The target is UPF0201 protein ENN54_02605 from Candidatus Thermoplasmatota.

Target sequence: MEVSISAPVSATEDPERVKSAICNLFPEAAVQAHPDRLEASAHSLDMFRELLKKQQIRDTARQVLRHARRDHHLAFALNKQAAYAGAVNFAVVGHPLGVIQVTVEAEDPEALIDWLTEI

Starting nanobody, numbered sequentially along its chain: QVQLQESGGGLVQAGGSLRLSCAASGITISNFNLAWYRQTPGKQRERIAIINIIDATVYVDSVKGRFTISRDDAKNTMYLQMNSLIPEDTAVYYCNLKGAGDEPGAEFWGRGTQVTVSS

Folding the sequences together gives this model.
């Protein structure tokens, strides 16, 4: 699978804090800095899956991810402050400092959701 | 001055167990994601286990079920319990701390400890 991650970096934010937020949830991500955002790529959701389990939010995540499913990908948003503290929280678009946007390319997104949220 | 000291390595027969420790001084580990890496001669260093700030753990497939990473923030120490050792586990093992939460961007490495598994 291919995981694409993007997060804006406003002029008032420390880019290292935004990078830490991404790497807390996706520790295998390769991060590239741009003037106004970070972009990252990864090939694993293992830490993300483990966090859903540890935080006991797999049922909530299943509902969110099923509404976010498209034909060949999942696209969802994560709260930057939660990620900064090492935790997953699904975000509503429109946060003043933006969100961590995640897109996962997968042959079978429904099977991926089942794997991520498996009891 | 920050120092990480690994201990608990050595020679062990296949099927045996070892517990590695990584004691930190000059910092507190509570704001860090913690990891163990290993390296064999001529190969790149491999991250084999990670435990994040909220104790979510991820392992590479080759050690799942045999190795357990843990942290004891009161003792400022992390551990790697290594069971059912095989000769392929022979390597230098390094502890790694990456800043999370209030310590973004910080990264520290231990000096390494040799583990040798004889058949």
């Amino acid at each position: 699978m291919e995981v694409s991650i993007s997060a804006p970096v406003s002029a008032t934010e420390d880019p290292e804090r935004v990078k830490s937020a991404i790497c807390n949830l996706f520790p295998e991500a390769a991060v590239q800095a741009h003037p106004d955002r970070l972009e990252a790529s990864a090939h694993s959701l293992d830490m993300f899956r483990e966090l859903l389990k540890k935080q006991q939010i797999r049922d909530t995540a299943r509902q969110v991810l099923r509404h976010a499913r498209r034909d060949h990908h999942l696209a969802f948003a994560l709260n930057k402050q939660a990620a900064y503290a090492g935790a997953v929280n699904f975000a509503v678009v429109g946060h003043p400092l933006g969100v961590i946007q995640v897109t996962v390319e997968a042959e079978d997104p429904e099977a991926l959701i089942d794997w991520l949220t498996e009891i | 001055q920050v120092q990480l000291q690994e201990s608990g390595g050595g020679l062990v027969q296949a099927g045996g167990s070892l517990r590695l420790s990584c004691a930190a001084s000059g910092i507190t580990i509570s704001n860090f994601n913690l990891a163990w890496y290993r390296q064999t001669p001529g190969k790149q260093r491999e991250r084999i286990a990670i435990i994040n700030i909220i104790d979510a753990t991820v392992y590479v497939d080759s050690v799942k079920g045999r190795f357990t990473i843990s942290r004891d923030d009161a003792k400022n120490t992390m551990y790697l319990q290594m069971n059912s050792l095989i000769p392929e586990d022979t390597a230098v093992y390094y502890c790694n701390l990456k800043g999370a939460g209030d310590e973004p961007g910080a990264e520290f490495w231990g000096r390494g400890t040799q583990v040798t598994v004889s058949s």

All structures and binding outcomes here are computed predictions, not measurements.

## Variant 1

What does Gly99Glu in the nanobody do to complex formation?

Prediction: Complex formation is strongly disfavoured. Gly99, in the CDR3 loop, only grazes the target's Ser20, and with glutamate no reliable binding arrangement emerges. The loop may need glycine's small size or flexibility here. The starting nanobody remains the working design.

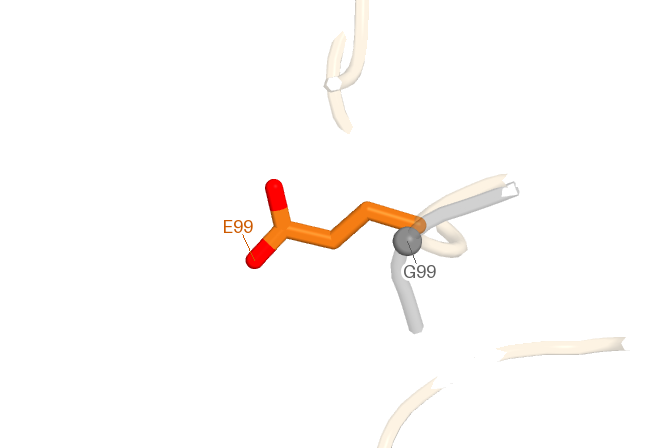
Gly99Glu laid onto the earlier pose, with the old side chain gray and the new one orange; target residues, blue in other close-ups, are too distant to appear. Each close-up shows one of several predicted models, with close polar atoms joined by dashes; only those that persist from model to model count as bonds in the text.

## Variant 2

Does Gly105Ser affect how the nanobody binds?

Prediction: It doesn't appear to. Gly105 in CDR3 brushes the target's Glu16, and serine rests against that residue more fully. The closer contact brings no evident benefit, so glycine stays.

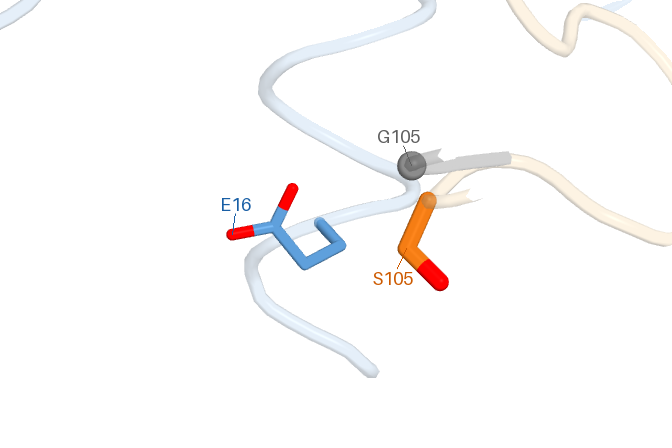
Gly105Ser beside target residue Glu16.

## Variant 3

How does Asn33Asp affect the favourability of binding?

Prediction: It goes down sharply. Asn33 in CDR1 hydrogen-bonds to the target's Asn24, whereas the aspartate variant cannot be placed with confidence. Aspartate has nearly the same shape, so its negative charge, perhaps costly to shield from water, is a likely cause. The substitution is dropped.

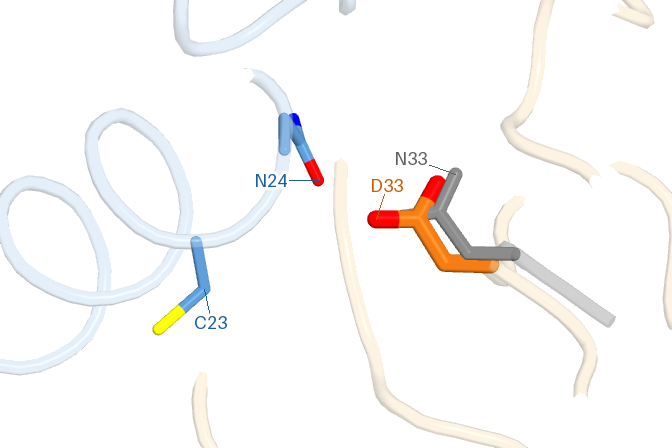
Asn33Asp with target residues Cys23 and Asn24.

## Variant 4

Are Asn33Asp, Val58Glu and Gly105Ser together a comfort or a concern?

Prediction: A concern, as binding is expected to worsen greatly. Before the change, Asn33 bonds to target Asn24, Gly105 skims target Glu16, and Val58 in CDR2 lies against target Asp46, Met47 and Glu50. Afterwards there is no convincing complex. The two acidic neighbours could repel Glu58, but Asn33Asp is already very damaging alone, so the glutamate's share is unknown. None is kept.

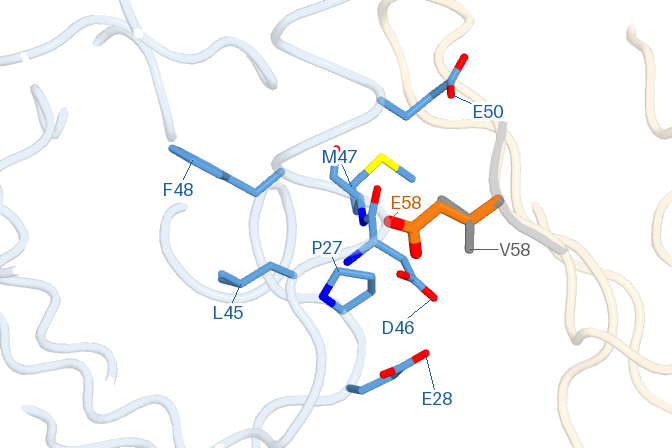
Val58Glu laid onto the earlier pose, near target residues including Asp46, Met47 and Glu50.

## Variant 5

Do Ile50Phe, Ala56Arg and Gly105Tyr do anything to binding?

Prediction: Yes, they weaken it severely. In the working design's CDR2, Ile50 meets target Pro27, and Ala56 nestles against target Glu50, Leu51 and Lys54. Gly105 lies at the edge of target Glu16. All three replacements are larger, and the variant finds no dependable fit. Crowding is plausible, though it cannot be traced to one position. The set is discarded.

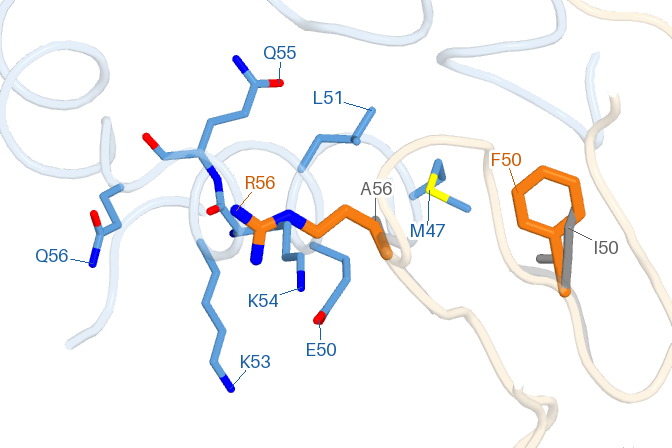
Ala56Arg and Ile50Phe laid onto the earlier pose, with target residues including Met47, Glu50, Leu51 and Lys54.

## Variant 6

What follows for complex formation from Pro104Asp?

Prediction: It becomes much less favoured. Pro104 in CDR3 sits against the target's Glu16 and Arg17, and with aspartate the nanobody's placement becomes uncertain. Proline offers a nonpolar ring and restrains the backbone. Aspartate gives up both features and may also be repelled by Glu16. Proline stays.

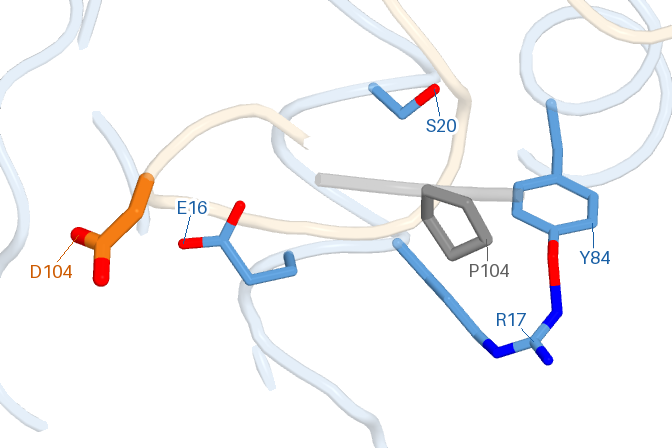
Pro104Asp laid onto the earlier pose, with target residues Glu16, Arg17, Ser20 and Tyr84.

## Variant 7

Do Ile50Lys, Ile54Ser and Gly101Phe affect how the target is bound?

Prediction: They seem to, with binding far weaker. Originally Ile50 contacts target Pro27, Ile54 leans on target Leu51 and Gln55, and the Gly101 backbone hydrogen-bonds to target Tyr84. The variant yields no trustworthy arrangement. Losing two hydrophobic CDR2 side chains could explain this, although the added ring may contribute. The working design is unchanged.

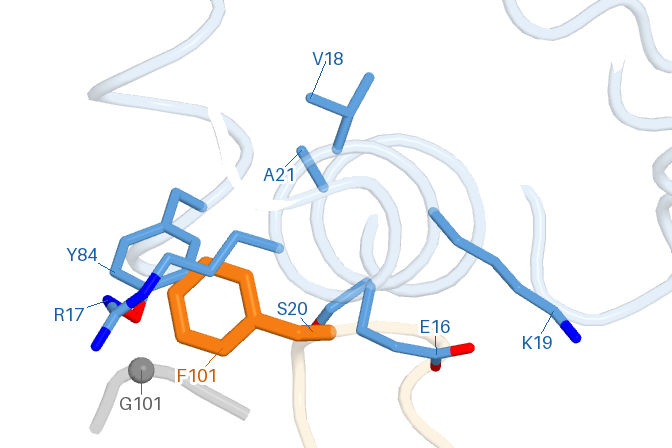
Gly101Phe laid onto the earlier pose, among target residues including Arg17, Ser20 and Tyr84.

## Variant 8

How is the favourability of binding affected by Ile50Leu?

Prediction: It is essentially unaffected. Leucine covers the target's Pro27 as isoleucine does, suggesting that either medium-sized aliphatic side chain suits the nonpolar ring. With nothing gained, Ile50 is retained.

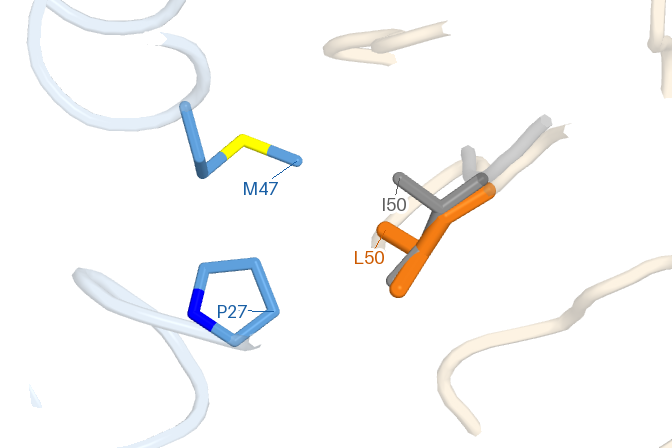
Ile50Leu with target residues Pro27 and Met47.

## Variant 9

Should Ile50His, Asp55Trp and Ala56Lys be welcomed or worried about?

Prediction: Worry is warranted, since modelled binding is far worse. Ile50 normally rests on target Pro27, Asp55 just reaches target Lys54, and Ala56 fits against target Glu50, Leu51 and Lys54. No clear binding mode survives. A more polar residue at 50 or extra bulk at 55 and 56 may be responsible. All three are left behind.

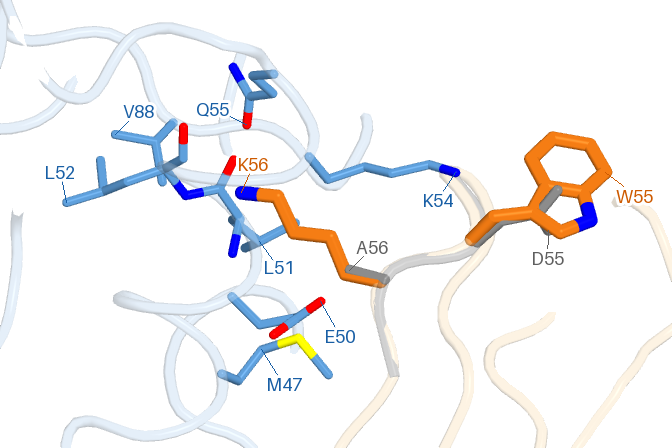
Ala56Lys and Asp55Trp laid onto the earlier pose, with target residues including Glu50, Leu51 and Lys54.

## Variant 10

Does Asn33Met do anything to binding?

Prediction: Yes, it strengthens it. Position 33 trades its hydrogen bond to target Asn24 for packing against target Pro27. Methionine's flexible, nonpolar chain probably suits that ring. The hydrogen bond thus looks dispensable, which supports charge as the trouble with aspartate. Asn33Met joins the working design.

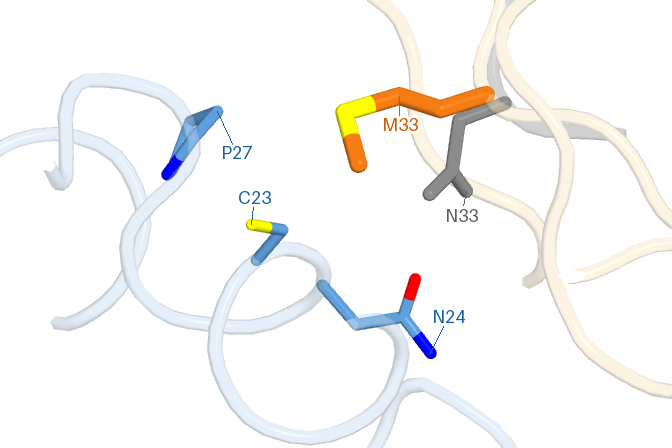
Asn33Met with target residues Cys23, Asn24 and Pro27.

## Variant 11

What does Ala56Met mean for complex formation?

Prediction: Complex formation is heavily disfavoured. Ala56 now lies against the target's Glu50 and Leu51, and methionine leaves the nanobody without a credible placement. Made alone, this substitution suggests that there is little room for a long side chain against this target helix. Alanine stays.

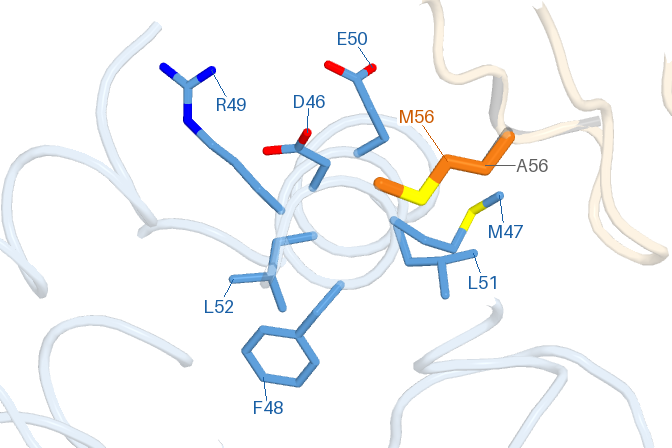
Ala56Met laid onto the earlier pose, with target residues including Met47, Glu50 and Leu51.

## Variant 12

Do Ala56Arg, Lys98Trp and Pro104Lys affect how the nanobody binds?

Prediction: They appear to, and binding weakens greatly. In the working design, Ala56 meets target Glu50 and Leu51, Pro104 meets target Glu16 and Arg17, and Lys98 in CDR3 has no consistent partner. The variant docks differently: Arg56 forms a salt bridge with target Glu2, Lys104 grazes target His67, and Trp98 lies against target Ala68, Arg69, Arg70, His73, Leu74 and Ala75. These new contacts apparently do not make up for the original fit, and the set is rejected.

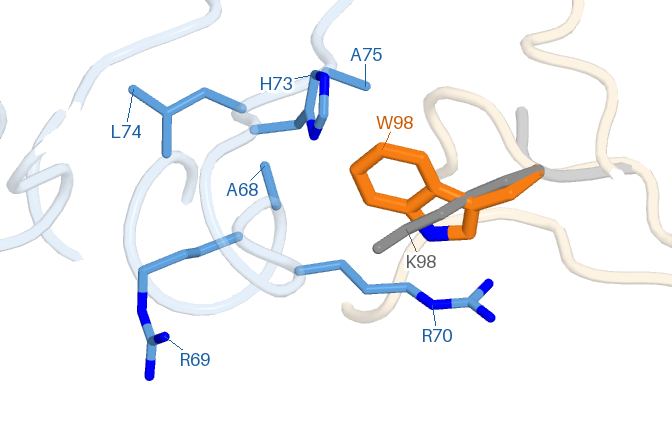
Lys98Trp, with the old binder laid onto the new pose, beside target residues Ala68 to Arg70 and His73 to Ala75.

## Variant 13

How does Gly101Arg affect the favourability of binding?

Prediction: It goes up. Gly101 uses its backbone to hydrogen-bond to the target's Arg17 and Tyr84. Arginine instead settles against target Tyr84 and Ala85, and its long side chain probably supplies contact surface that glycine lacks. Gly101Arg is carried forward alongside Asn33Met.

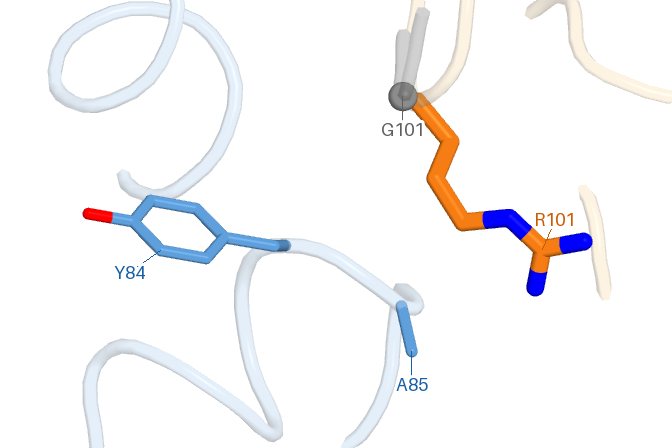
Gly101Arg with target residues Tyr84 and Ala85.

## Variant 14

Are Ala56Thr, Ala100Leu and Pro104Leu grounds for hope or concern?

Prediction: Concern, as binding is expected to be much poorer. Beforehand, Ala56 contacts target Glu50 and Leu51, Ala100 lightly brushes target Ser20, Asn24 and Tyr84, and Pro104 contacts target Glu16 and Arg17. The variant's pose is too uncertain to interpret. Enlarging either alanine or loosening CDR3 by removing proline could be the cause. None is adopted.

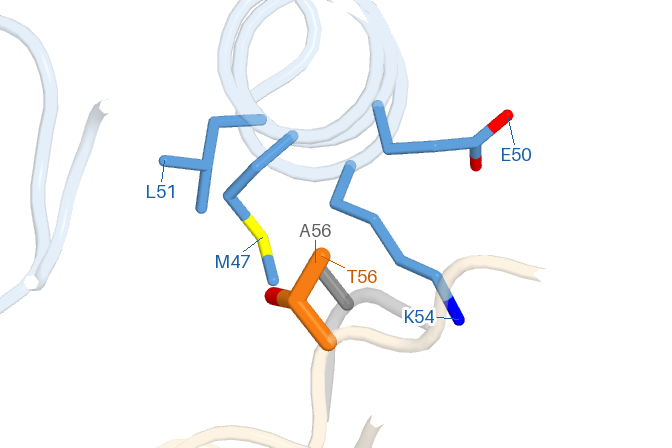
Ala56Thr with target residues Met47, Glu50, Leu51 and Lys54.

## Variant 15

Does Val58His make any difference to binding?

Prediction: Yes, it weakens it drastically. Val58 sits against the target's Asp46 and Met47, while histidine gives no well-defined complex. Its larger, polar ring may fit poorly where compact valine meets the methionine. Valine is retained.

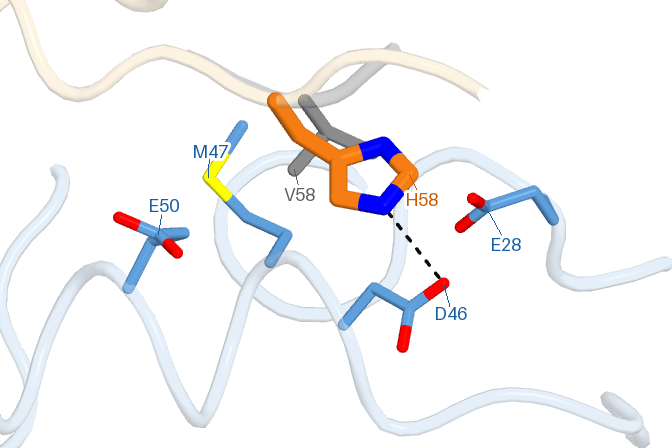
Val58His with target residues Glu28, Asp46, Met47 and Glu50.

## Variant 16

What do Ile29Leu, Ile53Phe and Pro104Ala do to complex formation?

Prediction: Complex formation is disfavoured. Position 29 in CDR1 makes no lasting contact either way. Ile53 in CDR2 lies on target Ala85 and Gly86, whereas phenylalanine meets target Asn24 and Gly86. Alanine at 104 keeps proline's contact with target Arg17 but loses Glu16.

Elsewhere, the nanobody's Asp102 gains a backbone hydrogen bond to target Tyr84, and its Ile54 loses touch with target Gln55. The lost packing may outweigh the gains, but no substitution is isolated. The working design stands.

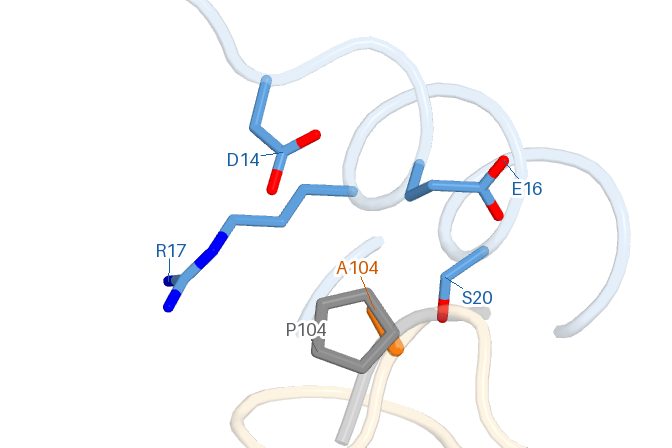
Pro104Ala with target residues Asp14, Glu16, Arg17 and Ser20.

## Variant 17

Do Ile29Leu, Ile53Leu and Asp55Gly affect how the target is bound?

Prediction: They seem to, and binding improves. Their own contacts do not explain why. Leu29 still has no regular partner, Leu53 keeps target Ala85 and Gly86, and Gly55 grazes target Lys54 as aspartate does.

Elsewhere, the nanobody's Asn52 gains a hydrogen bond to the backbone of target Asn24. Its Arg101 gains a backbone hydrogen bond to target Arg17 while losing its packing against target Tyr84. The loops may settle differently, but no single substitution can be credited. All three are kept.

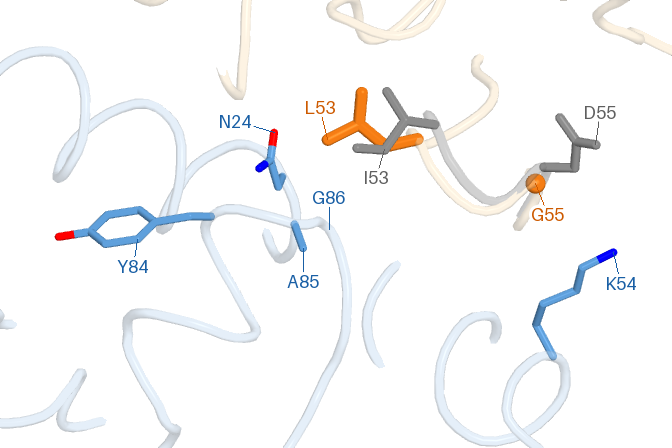
Ile53Leu and Asp55Gly with target residues Asn24, Lys54, Tyr84, Ala85 and Gly86.

## The resulting design

Which design comes out best?

It carries Ile29Leu, Asn33Met, Ile53Leu, Asp55Gly and Gly101Arg. It is predicted to bind far better than the starting nanobody, with a confidently modelled interface.

Final sequence: QVQLQESGGGLVQAGGSLRLSCAASGITLSNFMLAWYRQTPGKQRERIAIINLIGATVYVDSVKGRFTISRDDAKNTMYLQMNSLIPEDTAVYYCNLKGARDEPGAEFWGRGTQVTVSS

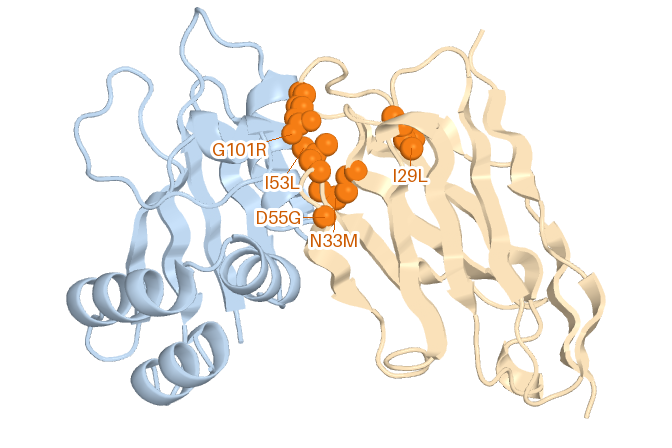
The whole final complex, with the target pale blue, the nanobody pale orange and the side chains that differ from the start as orange spheres.

What does this target want from a binder?

The predictions favour nonpolar side chains of well-matched size. The target's Pro27 takes methionine at nanobody position 33 and isoleucine or leucine at 50. Along the target helix from Asp46 to Gln55, the nanobody's Val58 meets Asp46 and Met47, its small Ala56 fits against Glu50, Leu51 and Lys54, and its Ile54 covers Leu51 and Gln55, plus Ala87 in a nearby target loop. Leu53 lies on target Ala85 and Gly86, though its benefit is seen only together with Leu29 and Gly55.

Polar contacts complete the modelled interface. The nanobody's framework Arg47 forms a salt bridge with target Glu28, and its Asn52 bonds to the backbones of target Asn24 and Gly86, although neither position is tested by substitution. In CDR3, the predictions favour proline at 104, against target Glu16 and Arg17. They also favour arginine at 101, which in the final complex bonds through its own backbone to target Arg17 and hydrogen-bonds to the backbone of target Ala85.

Judging from single substitutions, the predictions argue against acidic residues at nanobody positions 33, 99 and 104, a long side chain at 56, and histidine at 58.